# Side-chain changes in a minibinder for an NFACT RNA-binding domain

The target is an NFACT RNA-binding domain-containing protein from the Bacteroidota/Chlorobiota group.

Target sequence: MPFRTFILGNYEIRVGKSATLNDELLKLSHKEDIWLHARGVPGSHVIIQMNRSNDFPPTNIIEKAAEITAFYSKAKGSSLVPVIFTKRKYVRKGKGLPPGAVFVDKEDVILVKPTEPIELN

Starting binder: MRRVVYSGEPARYRRHLTLEELLRFNREDRRYIRRLFADSPYYPELMRLFAELERVYRKYVRRGLYARLERERRRIFERIAEALERARAER

Structure prediction before any mutation:
Amino acid sequence: MPFRTFILGNYEIRVGKSATLNDELLKLSHKEDIWLHARGVPGSHVIIQMNRSNDFPPTNIIEKAAEITAFYSKAKGSSLVPVIFTKRKYVRKGKGLPPGAVFVDKEDVILVKPTEPIELN
Amino acid sequence: MRRVVYSGEPARYRRHLTLEELLRFNREDRRYIRRLFADSPYYPELMRLFAELERVYRKYVRRGLYARLERERRRIFERIAEALERARAER
């Protein structure tokens, strides 16, 4: 698996390992998956796989995914990190953007403490 | 709608956030806090801290003092983290 993978409840969470793998992760994700990124700093792209469901995951799943997102970001040394999240369909790879860079059409924010995940494949 | 560009590239390709971006982030964070913690006894402290952060952004971005900006932002965010932890424990 080219991505870091975590299982949280019934949800698989994938984390990009590089700028190129962040782009690849977006290509492989579904429009209704949830995308997360630490706000305003470099970091991994994170996807919660929704298995083609158009529902939204429970708040505790978003919180845990955001904690993982904060950990795999340049802000992981901070005590509190704003993490943005949205449906994948609102994340666009603009023409001419460097690897790993995207436009986000709308998003929500959650404030979390970076937390090293326990790998539970 | 304001667009945000994120890079997974090495740190060599980065720029400073603009004052407009920082003020927008501040408003988004205050809205998050208001939505979840408006009834908390710690809400006034949280709002005061975000107001202080806005003043820091306005003071240091205009002067190009980005190392000081980041130091003050981190200090204020630590105080926000402490207040938010208490607010969460009281729910």

None of these binders has been made or tested; all structures and binding effects are predictions.

## The helices and their neighbours

The first mutant is F77E/E78H, in binder helix 3, where F77 rests against target L80 and P82 and E78 grazes target S79. The predicted effect on binding is unfavorable. H78 hydrogen-bonds to target S79, but E77 makes only glancing contact and binder L84 leaves target L80. A carboxylate is probably a poor substitute for a ring on this nonpolar patch.

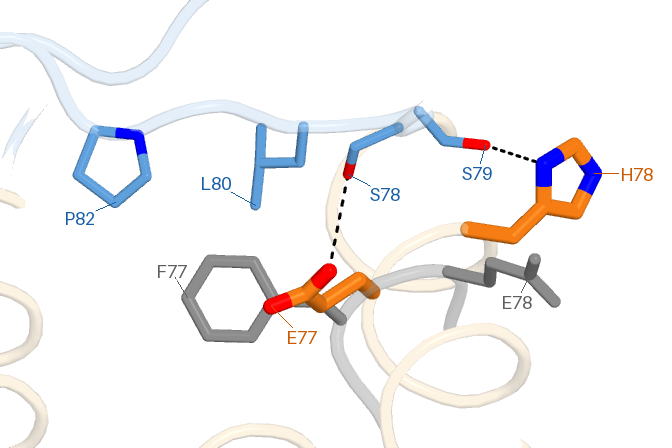
F77E/E78H near target S79, L80 and P82, with old side chains in gray, new ones in orange and target residues in blue. Here and below, any dashes link polar atoms that lie close in one sampled model; only those that persist from model to model count as bonds in the text.

V5R/E28Y/E78S replaces a strand valine lying against target F103, a helix 1 glutamate paired with target R39 and close to target E107, and the glutamate beside target S79. The predicted outcome is a large loss of affinity. The mutant cannot be placed reliably on the target. Lost nonpolar packing or a lost salt bridge could each contribute.

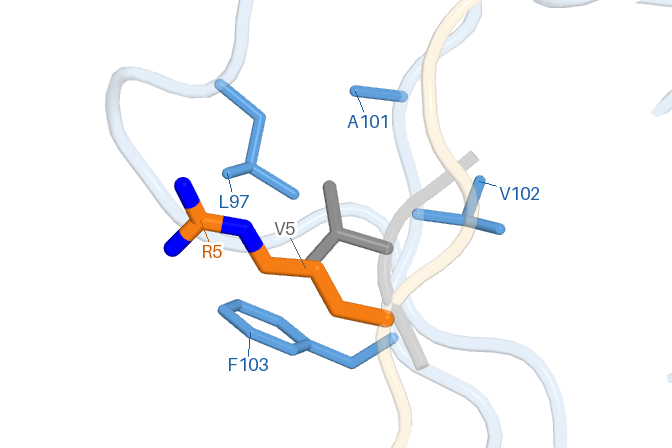
V5R near target L97, A101, V102 and F103.

R24L/E78V removes a helix 1 salt bridge to target E107 and again alters the light contact with target S79. It leaves a much weaker predicted binder, with no dependable binding mode. Leucine cannot pair with a carboxylate, although valine, which suits helices poorly, may share responsibility.

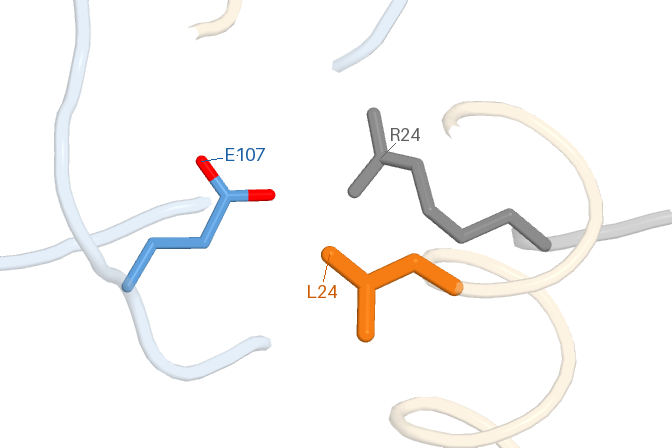
R24L beside target E107.

In L17N/E28Y/F50I, the original L17 brushes target G40, E28 pairs with target R39, and F50 just reaches target L111. Computed affinity falls far below the best design so far, and the complex is undefined. E28Y has now appeared in two such mutants, which makes it suspect without isolating it.

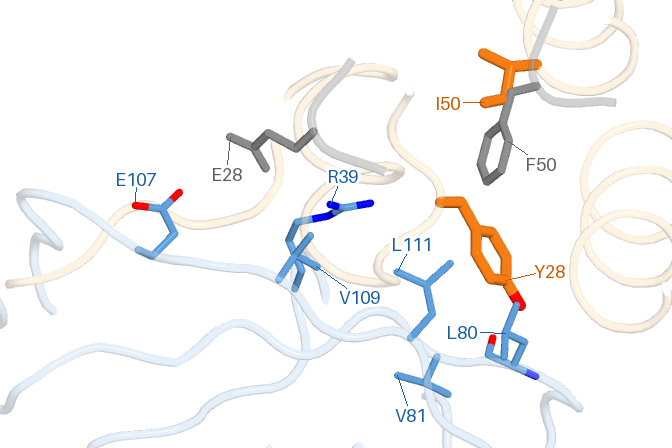
E28Y/F50I overlaid on the earlier design's pose, with target R39, E107, V109 and L111.

E9D/D29I shortens a loop residue at the edge of target A19 and replaces a helix 1 aspartate paired with target R39. The modelled effect is strongly unfavorable, and no credible arrangement emerges. Losing the charge partner of R39 is the likelier cause, since E9D is conservative.

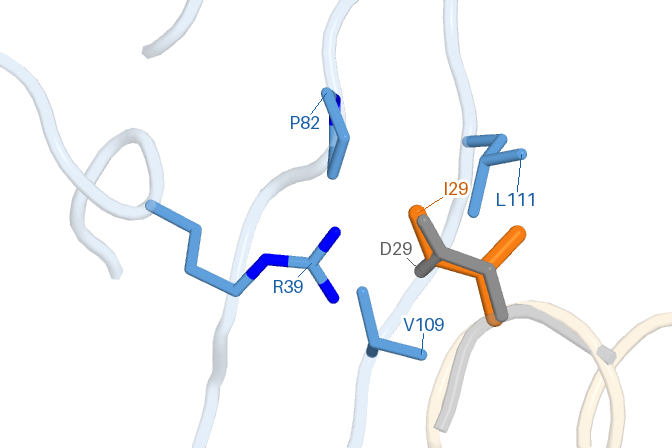
D29I overlaid on the earlier design's pose, with target R39, P82, V109 and L111.

A11I/I80T changes a loop alanine with no lasting target contact and a helix 3 isoleucine that meets target L80. Essentially no change in affinity is predicted. I11 stays clear of the target, while T80 keeps the contact, presumably through its methyl group. The starting binder remains the best design so far.

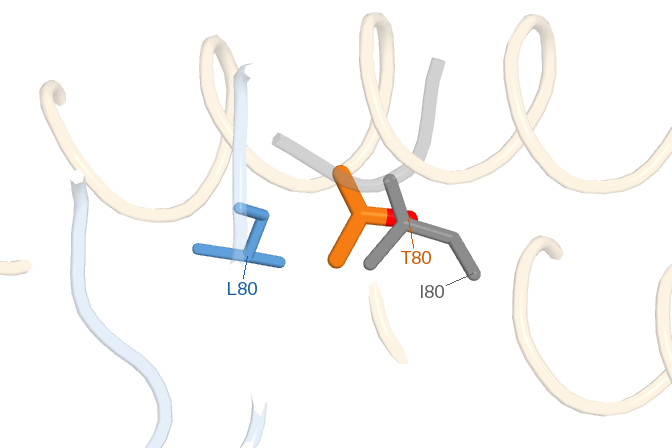
I80T beside target L80.

## The N-terminal strand, its loops and the flanking helices

R2Q/L17F alters two loop residues that lightly touch target V104 and G40, respectively. It yields a stronger predicted binder. Q2 skims target R92, F103, V104 and D105, and F17 settles against target G40, although binder E28 loses its salt bridge to target R39. Glycine leaves its backbone exposed, which may suit a flat ring, but neither change is tested alone. Both are carried forward.

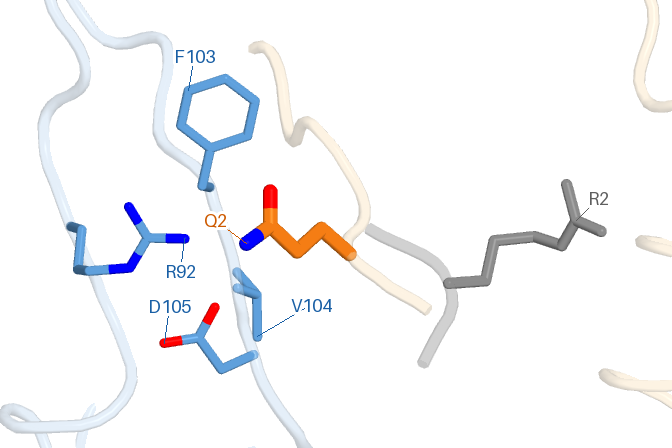
R2Q near target R92, F103, V104 and D105.

S7A/I33K/E78L includes a closely engaged loop serine: S7 hydrogen-bonds to target N22 and the backbones of G43 and G100. Binder I33 has no regular partner, and E78 grazes target S79. Predicted affinity declines sharply from the best design so far, and the binder's placement becomes uncertain. Alanine lacks the hydroxyl that may help secure this loop.

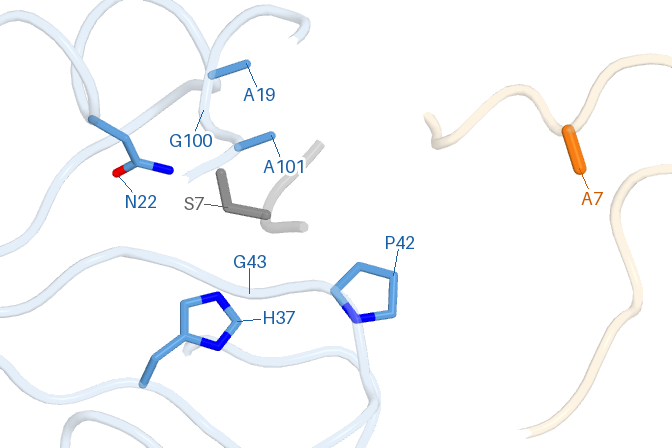
S7A overlaid on the earlier design's pose, with target N22, G43 and G100.

S7T/D29G changes the same serine along with D29, which pairs with target R39 and touches target L111. The prediction is strongly unfavorable. T7 keeps the bonds to target G43 and G100 and meets H37 and H45, but lacks the bond to N22. G29 has no stable contact. Binder E28 recovers its salt bridge, while R24 loses its own and L84 leaves target L80. A hydroxyl at position 7 is thus not enough here; the extra methyl, the missing aspartate or glycine's loosening of helix 1 could be responsible.

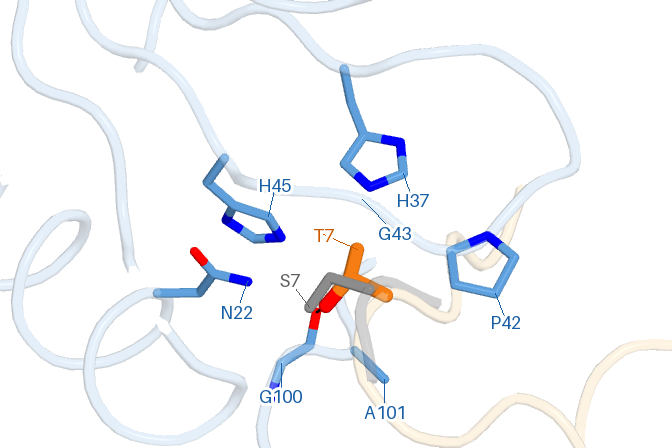
S7T near target N22, H37, G43, H45 and G100.

Y6K/F25L/L84K replaces three packing residues: Y6 against target P98 and A101, F25 against target R39, and L84 against target L80. A large loss of affinity is predicted, with no trustworthy model of the complex. Putting two lysines at nonpolar contacts while removing the ring beside R39 may be too much at once.

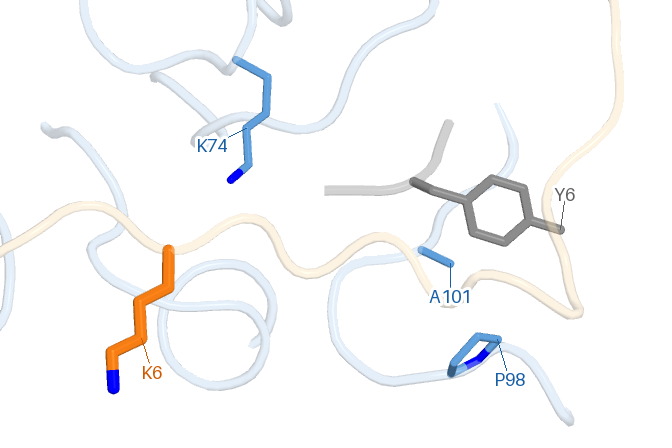
Y6K overlaid on the earlier design's pose, with target K74, P98 and A101.

In L36F/A81R/L84E, the original L36 has no consistent partner, A81 meets target S79 and L80, and L84 also meets L80. The changes leave a weaker predicted binder. F36 reaches target T59, R81 keeps the alanine's contacts, and binder E28 pairs with target R39 again, but E84 only skirts target L80 and L111. As with L84K, a charge probably fits this nonpolar site poorly.

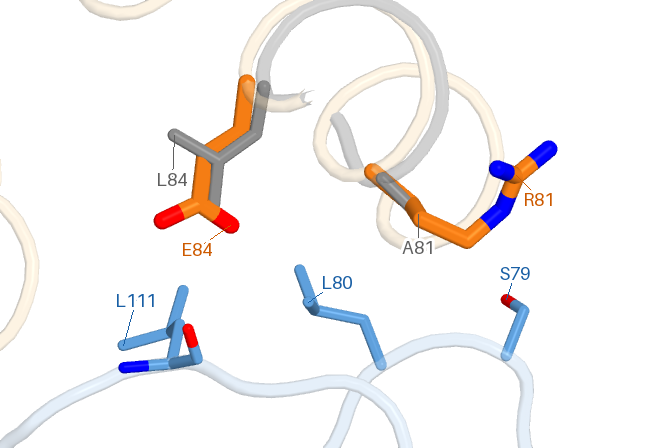
A81R/L84E near target S79, L80 and L111.

S7L/P10W/I33Y enlarges the hydrogen-bonding serine, a loop proline resting on target P42, and an isoleucine without a regular partner. Modelled affinity drops far below the best design so far, and no binding mode is convincing. Leucine may crowd the serine's polar site, though tryptophan could also disturb the loop.

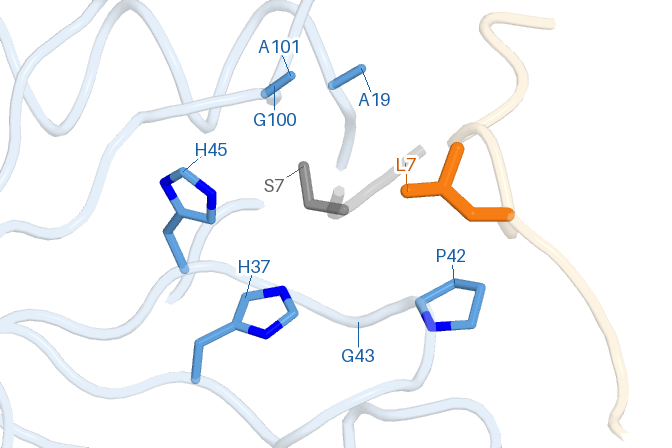
S7L overlaid on the earlier design's pose, with target H37, G43, H45 and G100.

R3I/R88Q removes two arginines. R3, in strand 1, forms a salt bridge with target E107 and a backbone bond with target V104; R88, in helix 3, bonds to the backbone of target L111. The computed effect is strongly unfavorable. The binder shifts, I3 only brushes target V102 and F103, and Q88 loses steady contact. Binder S7 and Y13 also lose packing with target G100 and P98, suggesting that one or both arginines help position the binder.

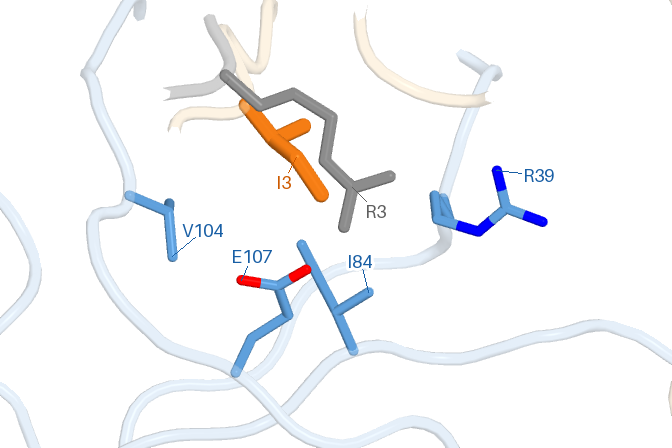
R3I near target R39, V104 and E107.

## Around target R39, the P98–E107 segment and L80

Y6S/E28Q/L65R changes the tyrosine against target P98 and A101, the glutamate near the like charge of target E107, and a loop leucine with no steady contact. The predicted outcome is a gain of affinity. Q28 hydrogen-bonds to target R39 and to both the side chain and backbone of E107, and lies against target V109. S6 makes only light contacts, and R65 stays off the interface. A neutral amide can serve both opposite charges without repulsion, a plausible but unisolated explanation. All three changes are carried forward.

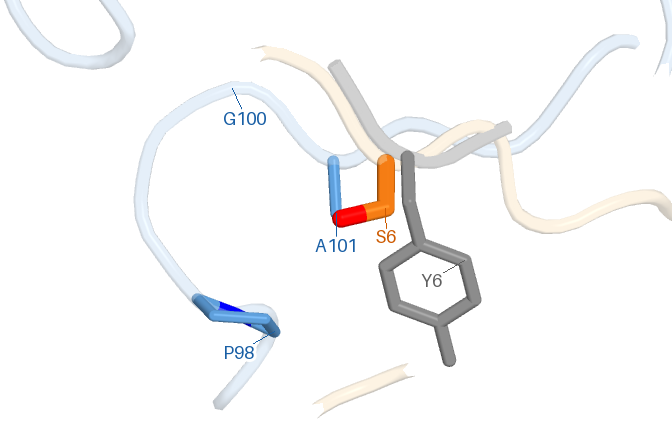
Y6S near target P98, G100 and A101.

In V4L/P10E/F25W, the original V4 grazes target A101 and V102, P10 now has no stable partner, and F25 lies against target R39. The mutant is predicted to bind about equally well. L4 reaches target L97 and F103, W25 covers target R39 and G40, and E10 stays clear. Binder V5 gains contact with target V104, and S7 gains bonds to target G100. These additions do not explain the flat result, and the changes are not kept.

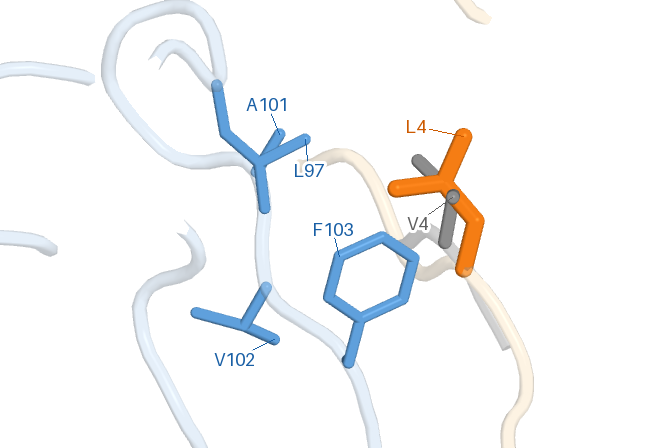
V4L near target L97, A101, V102 and F103.

M1G/P10E alters the terminal methionine, which skims target V104 and D105, and the same proline. Predicted affinity stays about level with the best design so far. G1 remains peripheral, E10 touches target K74, and binder Q2 meets target E107. Both positions appear tolerant, and neither change is kept.

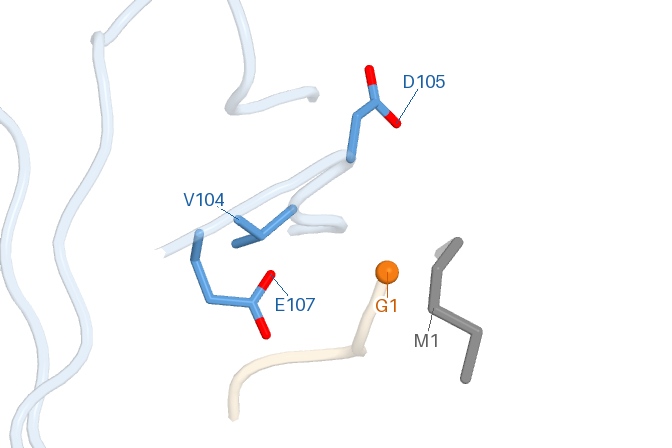
M1G near target V104, D105 and E107.

F25Y/F77L changes the ring against target R39 and the ring against target L80 and P82. The predicted effect is unfavorable. Y25 preserves its contact, but L77 only grazes target S78 and L80, and binder E78 loses a hydrogen bond to target S79. Together with F77E, this suggests that position 77 needs phenylalanine's size as well as its nonpolar character.

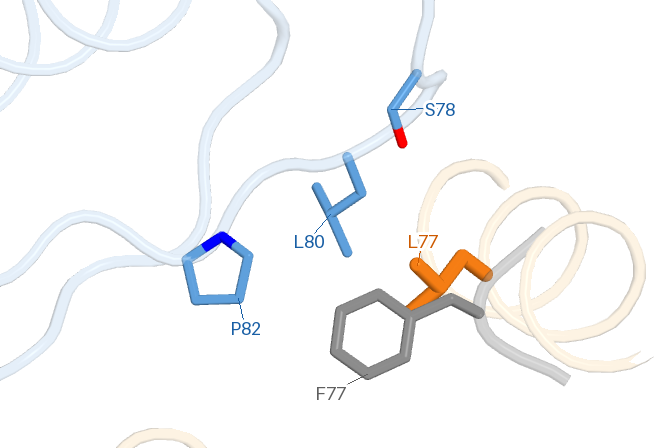
F77L near target S78, L80 and P82.

## The whole interface

The best design overall carries R2Q/Y6S/L17F/E28Q/L65R. It is predicted to bind better than the starting binder, and its interface is modelled with confidence.

Final binder: MQRVVSSGEPARYRRHFTLEELLRFNRQDRRYIRRLFADSPYYPELMRLFAELERVYRKYVRRGRYARLERERRRIFERIAEALERARAER

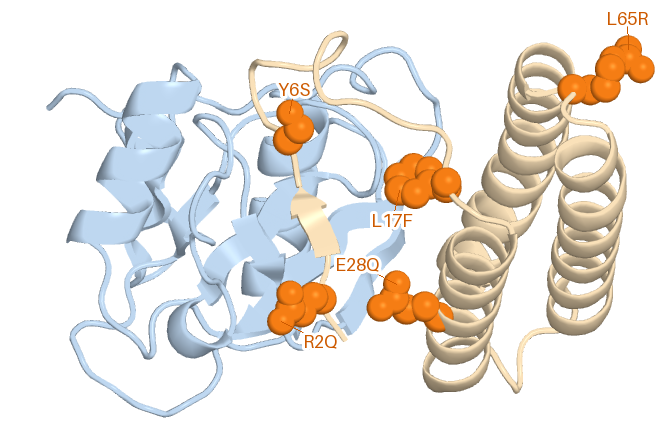
The final complex, with the target in pale blue, the binder in pale orange and side chains that differ from the start as orange spheres.

Because every mutant combines changes, the preferences at single positions are inferences. Around target R39 and E107, the predictions favor a polar network from binder helix 1: a positive R24, a neutral amide at Q28 and a negative D29. An aromatic ring at binder position 25 covers R39, and tryptophan appears acceptable there. Binder Y32, never varied, lies across target V109, I110 and L111.

Around target L80 and P82, the predictions favor nonpolar packing from helix 3, especially F77 and L84, with threonine tolerated at binder position 80. At the edges of this patch, binder E78 bonds to target S79 and R88 to the backbone of L111. In the binder's loops, the favored residues are a small, hydrogen-bonding S7 at target G43 and an aromatic F17 over target G40, while Y13 and R14 cover target P98 and P42.

The predictions argue against charges at binder positions 77 and 84, a smaller side chain at 77, tyrosine at 28, replacing S7, and removing the charges of R24 or D29 or those of R3 and R88 together.